Client: Which surface does the binder cover? The target is a GntR C-terminal domain-containing protein from Streptomyces, possibly just one domain of it.

Target sequence: MRDLADVRSVIEPPAAHRVALHRTEQDLHALQTALAAKARAHTHSSADAAEADASFHRTPFNTTGNDMLARMDLLLEPGLRVRDRVVHAHEQIDDPVPSHRAVLDAVRDQDPARAEIAMLDLLAKAVHDLDQVTRAPDSARRP

Starting minibinder: HLFSLLSKKEKKDLIKQLIKGQKEVKKDFIKYIKENPDKYNDEVKFIKRAFRLLMRFSPRMIRELKKN

This is the structural model for those sequences.
Amino acid sequence: MRDLADVRSVIEPPAAHRVALHRTEQDLHALQTALAAKARAHTHSSADAAEADASFHRTPFNTTGNDMLARMDLLLEPGLRVRDRVVHAHEQIDDPVPSHRAVLDAVRDQDPARAEIAMLDLLAKAVHDLDQVTRAPDSARRP
Amino acid sequence: HLFSLLSKKEKKDLIKQLIKGQKEVKKDFIKYIKENPDKYNDEVKFIKRAFRLLMRFSPRMIRELKKN
């Protein structure tokens, strides 16, 4: 999954930058809805959490105004769903809401530089979370 | 074994999805480059870089899914 992290770090921060520049109120509402769904699902349902995460990250791809970037999600989304499934199999994962809220706030304020930085921080947490669960004796290693 | 949580059916479905996605994204990328030779120089560079990394990622994921 290292290649997934590399691809995300190239694509998603520039996409967040573009979302902050070009978002409509409908785009902002979609992010707010997805974040609320992530917050509810974090404590209740892993299936809903994966869908909410997909919805949150889909909005930058759909909002950029670049159809080629939107098409690349065809290959990213399956990888993200596997990552989310692995991470959610281990209940010790920190709350994802603060990192996602930081991206939403930057987009809301139409601050592209802050949106890009916030997405980089979000992705760093995602790498840390995956590393943490793949090192756990019950989840990632065989005796 | 990251993929040990997935059933045989789930793995097969993901492989099929990724192969189809590779074909579609490659086709779309060729069209994109033809239509955007130097019109958006920084954006074209960004899309090319992203495409190269995706074409590394998806075959490796397929190989990992097939190992079991």
């Amino acid at each position: 999954m290292r290649d997934l992290a590399d691809v995300r770090s190239v694509i998603e921060p520039p996409a967040a930058h573009r979302v902050a520049l070009h978002r409509t109120e409908q785009d902002l509402h979609a992010l707010q809805t997805a974040l609320a769904a992530k917050a509810r699902a974090h404590t209740h349902s892993s299936a809903d959490a994966a869908e909410a995460d997909a919805s949150f990250h889909r909005t930058p791809f759909n909002t950029t105004g670049n159809d080629m970037l939107a098409r690349m999600d065809l290959l990213l989304e399956p990888g993200l769903r596997v990552r989310d499934r692995v991470v959610h199999a281990h209940e010790q994962i920190d709350d994802p809401v603060p990192s996602h809220r930081a991206v939403l706030d930057a987009v809301r304020d139409q601050d592209p530089a802050r949106a890009e930085i916030a997405m980089l921080d979000l992705l760093a947490k995602a790498v840390h979370d995956l590393d943490q669960v793949t090192r756990a004796p019950d989840s990632a290693r065989r005796p | 074994h990251l993929f040990s949580l997935l059933s045989k059916k789930e793995k097969k479905d993901l492989i099929k999805q990724l192969i189809k996605g590779q074909k579609e994204v490659k086709k779309d990328f060729i069209k994109y480059i033809k239509e955007n030779p130097d019109k958006y120089n920084d954006e074209v560079k960004f899309i090319k870089r992203a495409f190269r990394l995706l074409m590394r990622f998806s075959p490796r994921m397929i190989r990992e899914l097939k190992k079991n």

Consultant: It covers a largely helical face, where the target's Val7, Val10, Ile11, Met68, Leu69, Met72, Leu75 and Val82 form a greasy patch bordered by charged Asp3, Arg71 and Arg85. The binder meets it with two helices and an N-terminal loop. All structures and binding outcomes here are computer predictions, not measurements.

Client: In the first trial, how does I47G/S58D change affinity?

Consultant: It is predicted to lower it sharply, so the start remains the working design. The binder's second helix originally rests Ile47 on target Met68 and Leu69, and Ser58 on Leu75. The variant has no reliable placement. Glycine removes a hydrophobic side chain and aspartate brings charge toward a leucine, so either could be responsible.

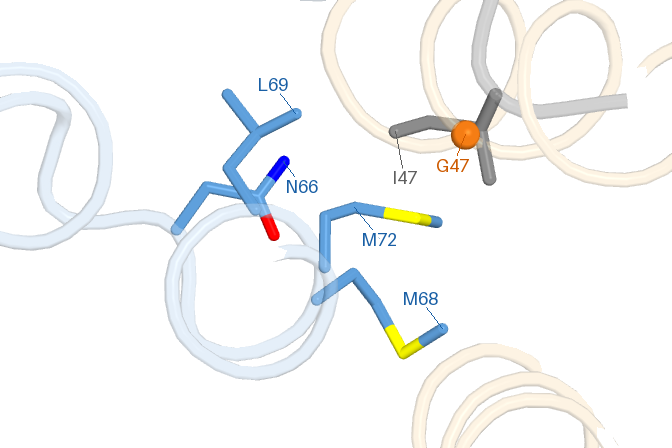
I47G beside target Asn66, Met68, Leu69 and Met72, with the old side chain gray, the new one orange and target residues blue. In every panel, a dashed line is a polar contact in that particular model; the text follows the consensus of the predictions, so the two can differ.

Client: Is E24P/L53G an upgrade?

Consultant: No, it is a predicted sideways move, and is not kept. In the binder's first helix, Pro24 still touches target Arg71 but cannot form Glu24's salt bridge. In the second, Gly53 only grazes target Val7, where Leu53 covers Val7 and Val10. Neither original side chain seems essential, though new contacts elsewhere may compensate.

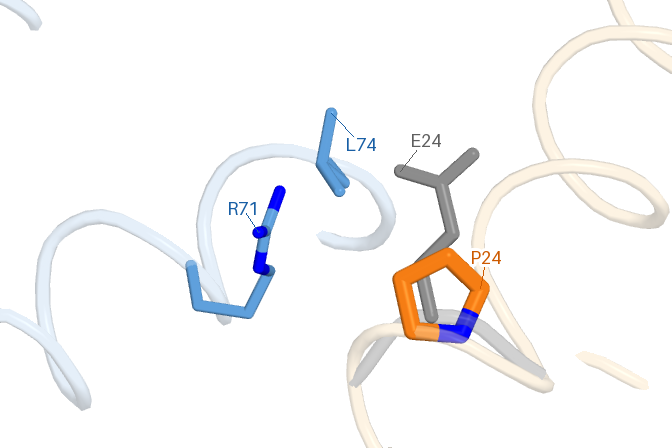
E24P with target Arg71 and Leu74.

Client: Does H1Q/V25N bring about stronger binding?

Consultant: No, modelled binding weakens. The binder's His1 only brushes target Arg142, and Gln1 has no lasting partner. Binder Val25 lies against target Leu74 and Leu75; Asn25 keeps Leu75 and hydrogen-bonds to the Arg71 backbone, but leaves Leu74. A polar amide probably suits these leucines poorly, although the replacements are not separated.

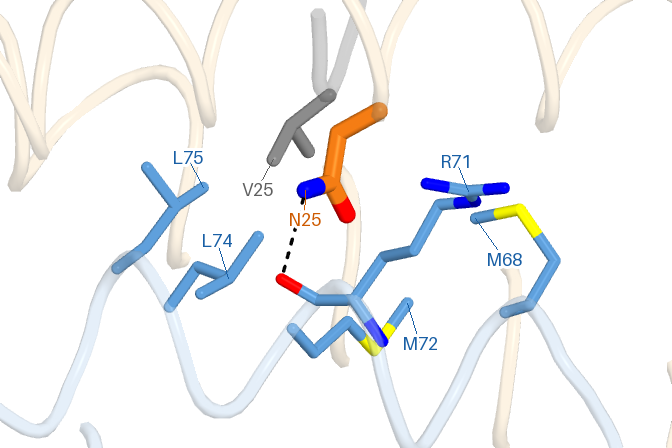
V25N among target Met68, Arg71, Met72, Leu74 and Leu75.

Client: How does L6S/M61R alter the interaction?

Consultant: It is greatly diminished in the prediction, with no dependable binding arrangement. Leu6, in the binder's loop, starts in light contact with target Val82 and Arg85, while binder Met61 sits against Gly79 and Val82. Arginine would put charge on that nonpolar spot, a plausible cause, but the loss of leucine may also matter.

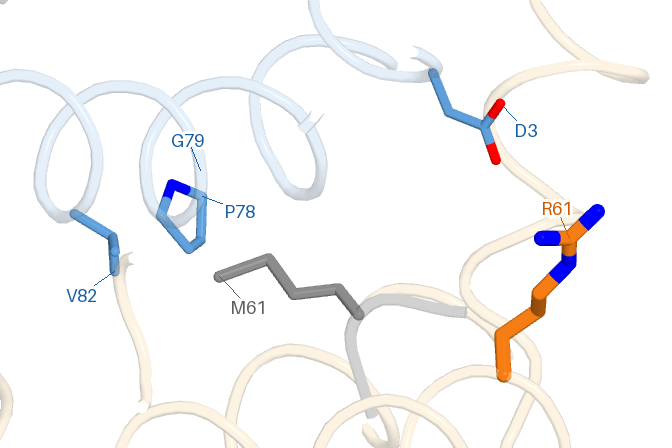
M61R laid onto the earlier design's pose, with target Asp3, Pro78, Gly79 and Val82.

Client: Weaker or stronger: the binder with H1K/F57K?

Consultant: Weaker, as computed. The binder's Lys1 finds no stable partner. Its Phe57 lies on target Asp3 and Leu4, whereas Lys57 leaves Leu4, touches Val7 and forms salt bridges with Asp3 and Asp6. Neighboring binder residues Leu54 and Ser58 lose contact with target Leu76 and Leu75, respectively. Exposed charge pairs probably repay less than the ring's hydrophobic burial.

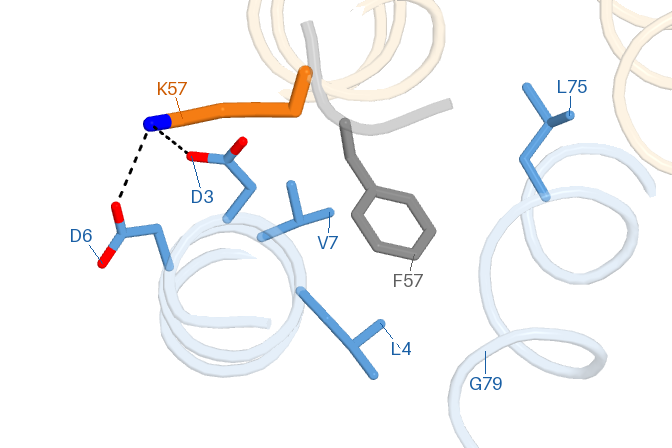
F57K with target Asp3, Leu4, Asp6, Val7, Leu75 and Gly79.

Client: What does H1S/L54A do to affinity?

Consultant: The prediction leaves it about unchanged, so the start still stands. The binder's Ser1 has no regular contact. Its Leu54 reaches target Met72, Leu75 and Leu76, while Ala54 reaches only Leu75. Binder Phe51 now settles against Met72, perhaps making up for the smaller side chain.

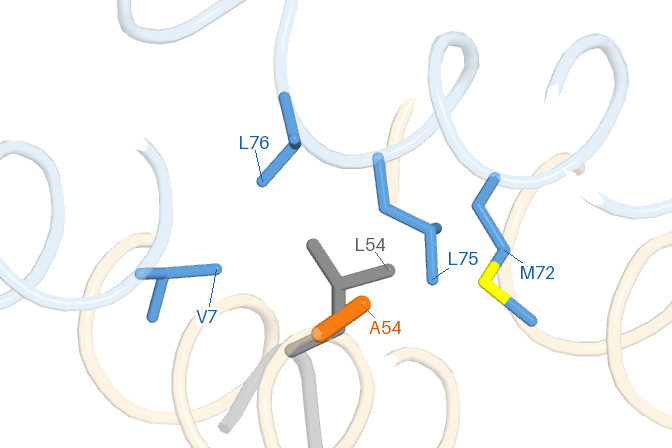
L54A with target Val7, Met72, Leu75 and Leu76.

Client: Does H1Q/Y32Q improve on the working design?

Consultant: No, it is a predicted downgrade. The binder's Gln1 again has no steady partner. Gln32, in its first helix, touches target Met68 just as Tyr32 does, so the contacts explain little. An aromatic ring may cover methionine better than an amide, but H1Q appears in both this setback and the V25N one, and cannot be cleared.

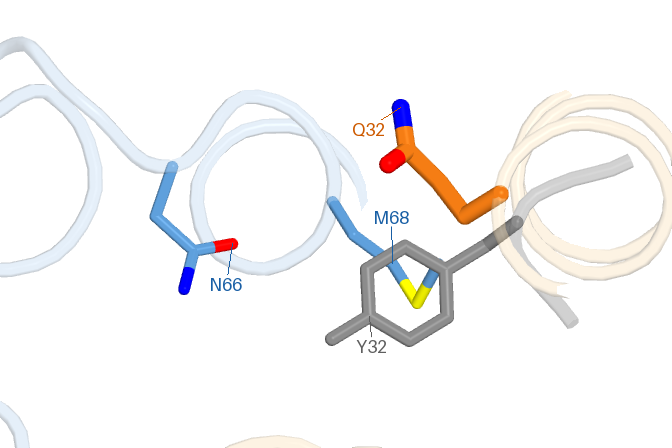
Y32Q beside target Asn66 and Met68.

Client: Does G21Y/R49V strengthen binding?

Consultant: No, computed binding roughly matches the working design, and neither replacement is kept. The binder's Gly21 hardly reaches target Leu75, while Tyr21 lies against Leu74 and Pro78. However, binder Val25 and Gln17 lose those same partners, and Val49 retains little of Arg49's contact with target Val10. Gains and losses may cancel.

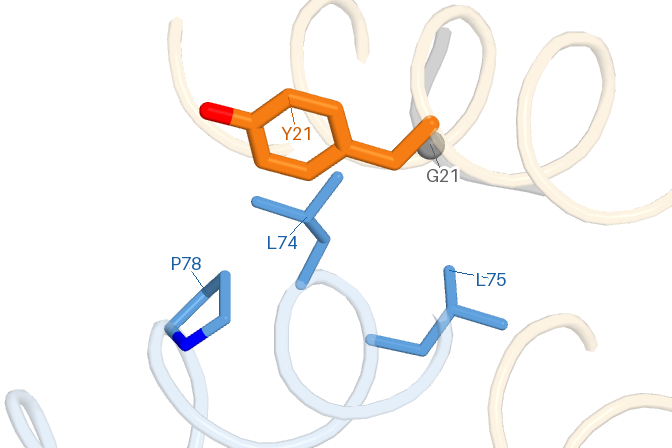
G21Y with target Leu74, Leu75 and Pro78.

Client: What is the effect of M61F/K67A on the interaction?

Consultant: It is enhanced in the prediction, and this becomes the working design. The binder's Phe61 keeps methionine's contacts with target Gly79 and Val82 and adds Pro78. A flat ring should fit well over the space that glycine leaves. Binder position 67 has no consistent target contact as lysine or alanine, though an indirect effect, such as alanine favoring the helix, remains possible.

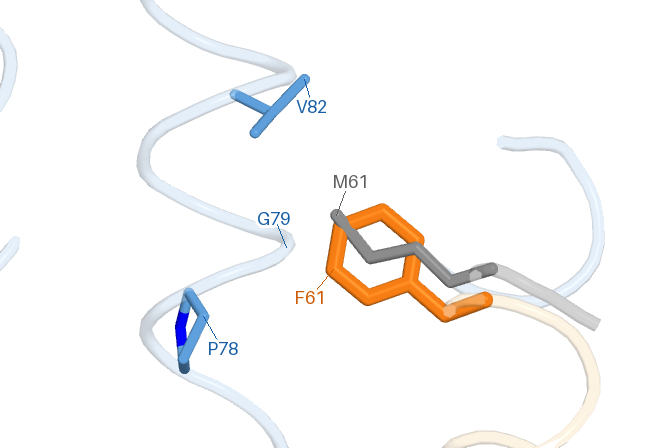
M61F against target Pro78, Gly79 and Val82.

Client: Is the binder weaker or stronger with E43Q/F61M?

Consultant: Neither, by prediction, so Glu43 and Phe61 stay. In the binder's second helix, Glu43 has a salt bridge with target Arg18 and a hydrogen bond to Asn66; Gln43 has only a hydrogen bond to Arg18. Binder Met61 gives up target Pro78, which binder Gln17 regains. Since methionine returns without evident cost here, phenylalanine alone cannot be credited with the previous gain.

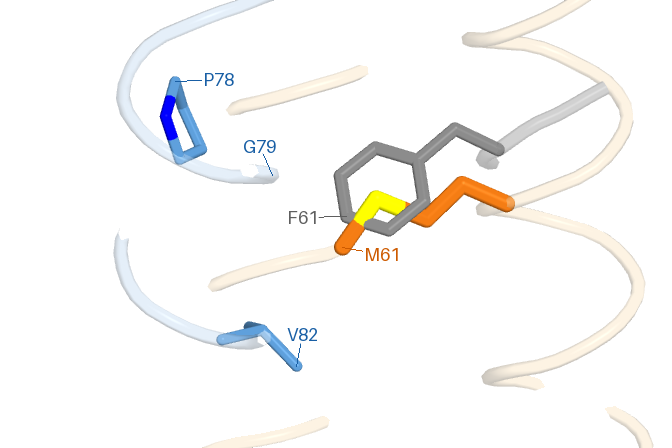
F61M with target Pro78, Gly79 and Val82.

Client: How does L53Q/R60N affect affinity?

Consultant: It is expected to raise it, and both replacements join the working design. The binder's Leu53 touches target Val10 at this stage, while Gln53 spans Val7 and Val10. Binder Asn60 trades arginine's salt bridge with target Asp3 for a hydrogen bond. Elsewhere, binder Gln22 gains target Leu75 and Phe61 gains Met1. Neutral amides may suit this border between greasy and polar surface, but their separate contributions are unknown.

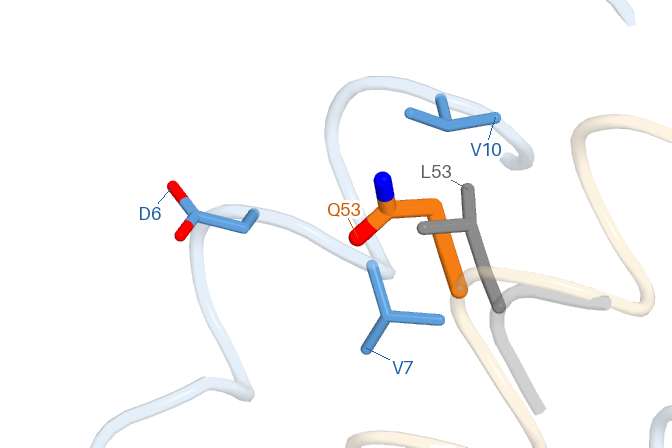
L53Q with target Asp6, Val7 and Val10.

Client: Is F46K/L54A a step up?

Consultant: No, the model makes it a steep downgrade. The binder's Phe46 nestles among target Ile11, Pro14 and Leu69, while Lys46 holds none of them. Binder Ala54 only skims target Val7 and Leu75, giving up leucine's Met72 and Leu76. L54A was tolerated earlier, which points toward the lost ring, although the background differs and the losses may compound.

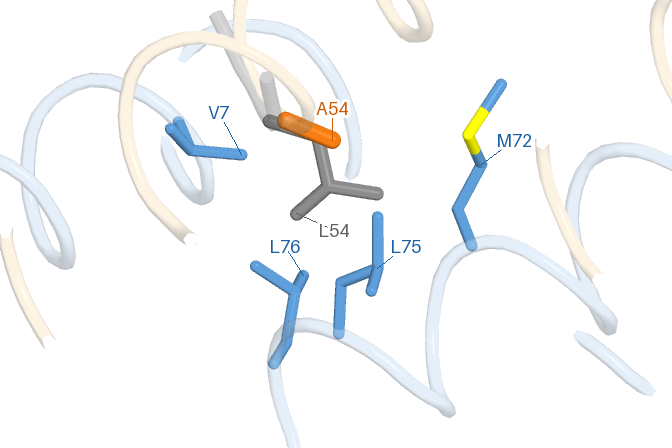
L54A in the updated working design, with target Val7, Met72, Leu75 and Leu76.

Client: Does F3Y/F51Y produce tighter binding?

Consultant: No, predicted binding is about level, and the working design stays. In the binder's loop, Tyr3 keeps phenylalanine's contacts with target Met1 and Val82 and adds a hydrogen bond to the Met1 backbone. Binder Tyr51 rests on target Met72, which Phe51 only brushes. The hydroxyls may gain no more than they give up in bonds to water.

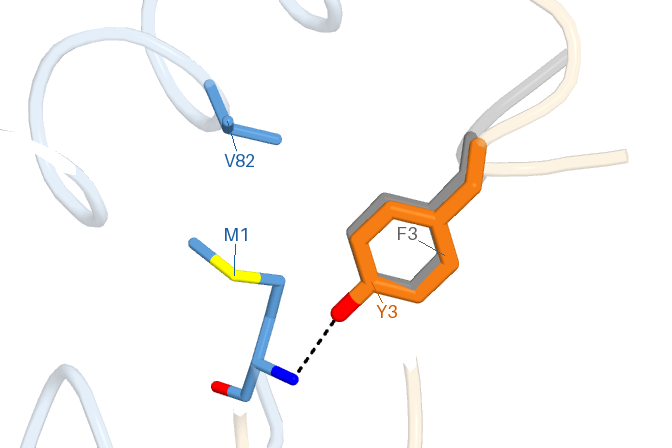
F3Y with target Met1 and Val82.

Client: And how does F3Y/Q17E alter the interaction?

Consultant: It leaves the modelled interaction essentially unaltered, so it is not adopted. The binder's Tyr3 repeats its hydrogen bond to target Met1. Binder Gln17 only grazes target Pro78, while Glu17 forms a salt bridge with Arg81 but sits near negative Glu77. Attraction and repulsion may offset each other.

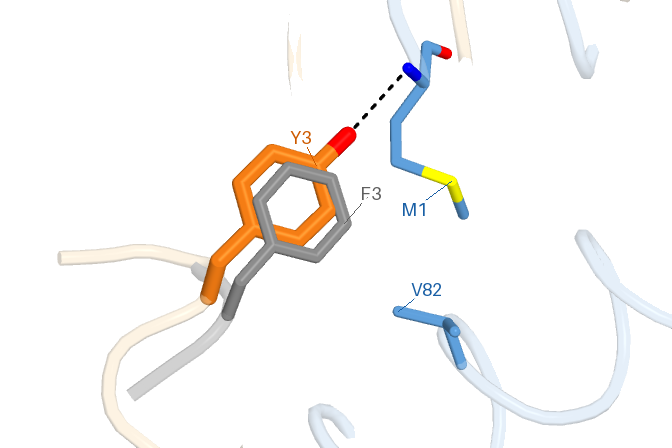
F3Y, from the variant that also carries Q17E, beside target Met1 and Val82.

Client: Weaker or stronger with Y32R/R49Y?

Consultant: Much weaker, the prediction says. The binder's Arg32 keeps tyrosine's contact with target Met68 and pairs with Asp67, but approaches positive Arg71. Binder Tyr49 touches target Val10, as Arg49 does. Binder Val25, Asp28 and Ile47 also lose contacts. Both variants that replace Tyr32 fare worse, suggesting that its ring matters, though neither isolates it.

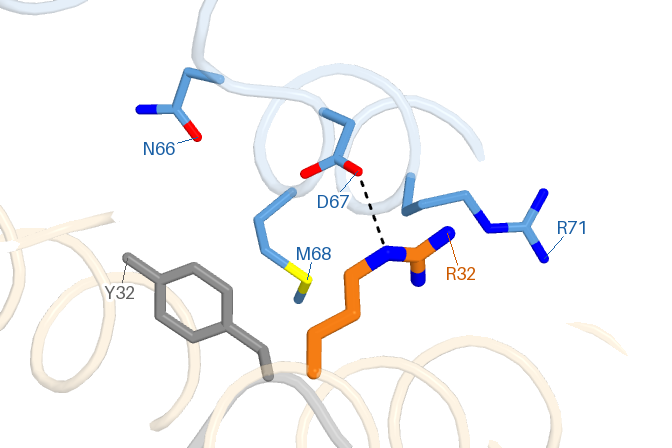
Y32R with target Asn66, Asp67, Met68 and Arg71.

Client: How does L54F/E64L change affinity?

Consultant: It is predicted to fall a long way. The binder's Phe54 keeps leucine's contacts with target Val7, Met72, Leu75 and Leu76 and adds Ile11, yet binder Gln22, Ile47 and Phe61 each lose a partner. The ring may be too bulky for the patch. Binder Leu64 also cannot make Glu64's hydrogen bond to the backbone of target Met1, which could contribute.

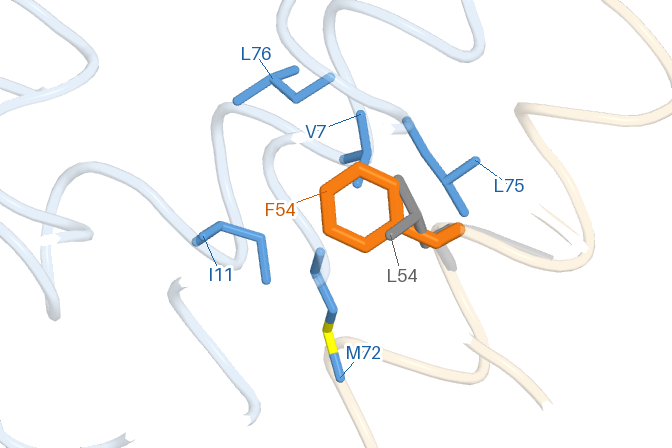
L54F among target Val7, Ile11, Met72, Leu75 and Leu76.

Client: Which design comes out best overall?

Consultant: The one carrying L53Q/R60N/M61F/K67A. Its predicted binding is far better than the start's, and its interface is modelled with confidence.

Final sequence: HLFSLLSKKEKKDLIKQLIKGQKEVKKDFIKYIKENPDKYNDEVKFIKRAFRQLMRFSPNFIRELKAN

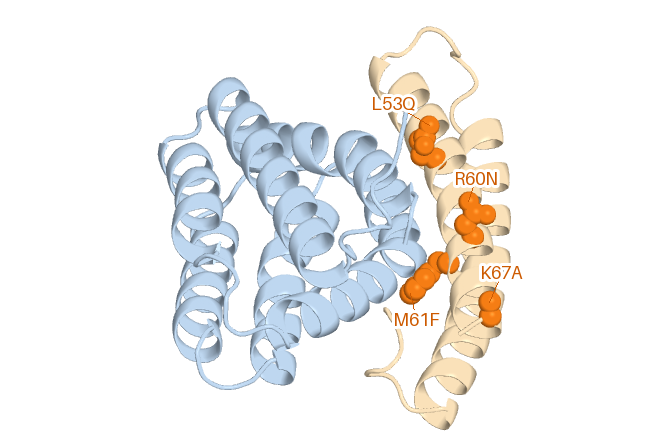
The whole final complex, with the target pale blue, the binder pale orange and side chains that differ from the start as orange spheres.

Client: So what does this target want from a binder?

Consultant: The predictions favor hydrophobic cover of its central patch, with the caveat that every trial pairs replacements. The binder's second helix carries much of it: Phe46 on target Ile11, Pro14 and Leu69, Ile47 on Met68 and Leu69, Phe57 on Leu4 and Val7, and phenylalanine or methionine at position 61 over Gly79 and Val82. Binder position 54 suits leucine, can sometimes spare it, and may lack room for a ring. The first helix adds nonpolar Val25 by target Leu74 and Leu75, and aromatic Tyr32 on Met68.

At the margins, the predictions favor the binder's neutral Gln53 and Asn60 together, and keeping Glu64 to bond with the target's N-terminal backbone. They disfavor stripping the side chain from binder position 47, polar amides at 25 or 32, and charge at 32, 46, 57, 58 or 61. Added salt bridges and hydrogen bonds bring no predicted gain where they come at the expense of hydrophobic cover.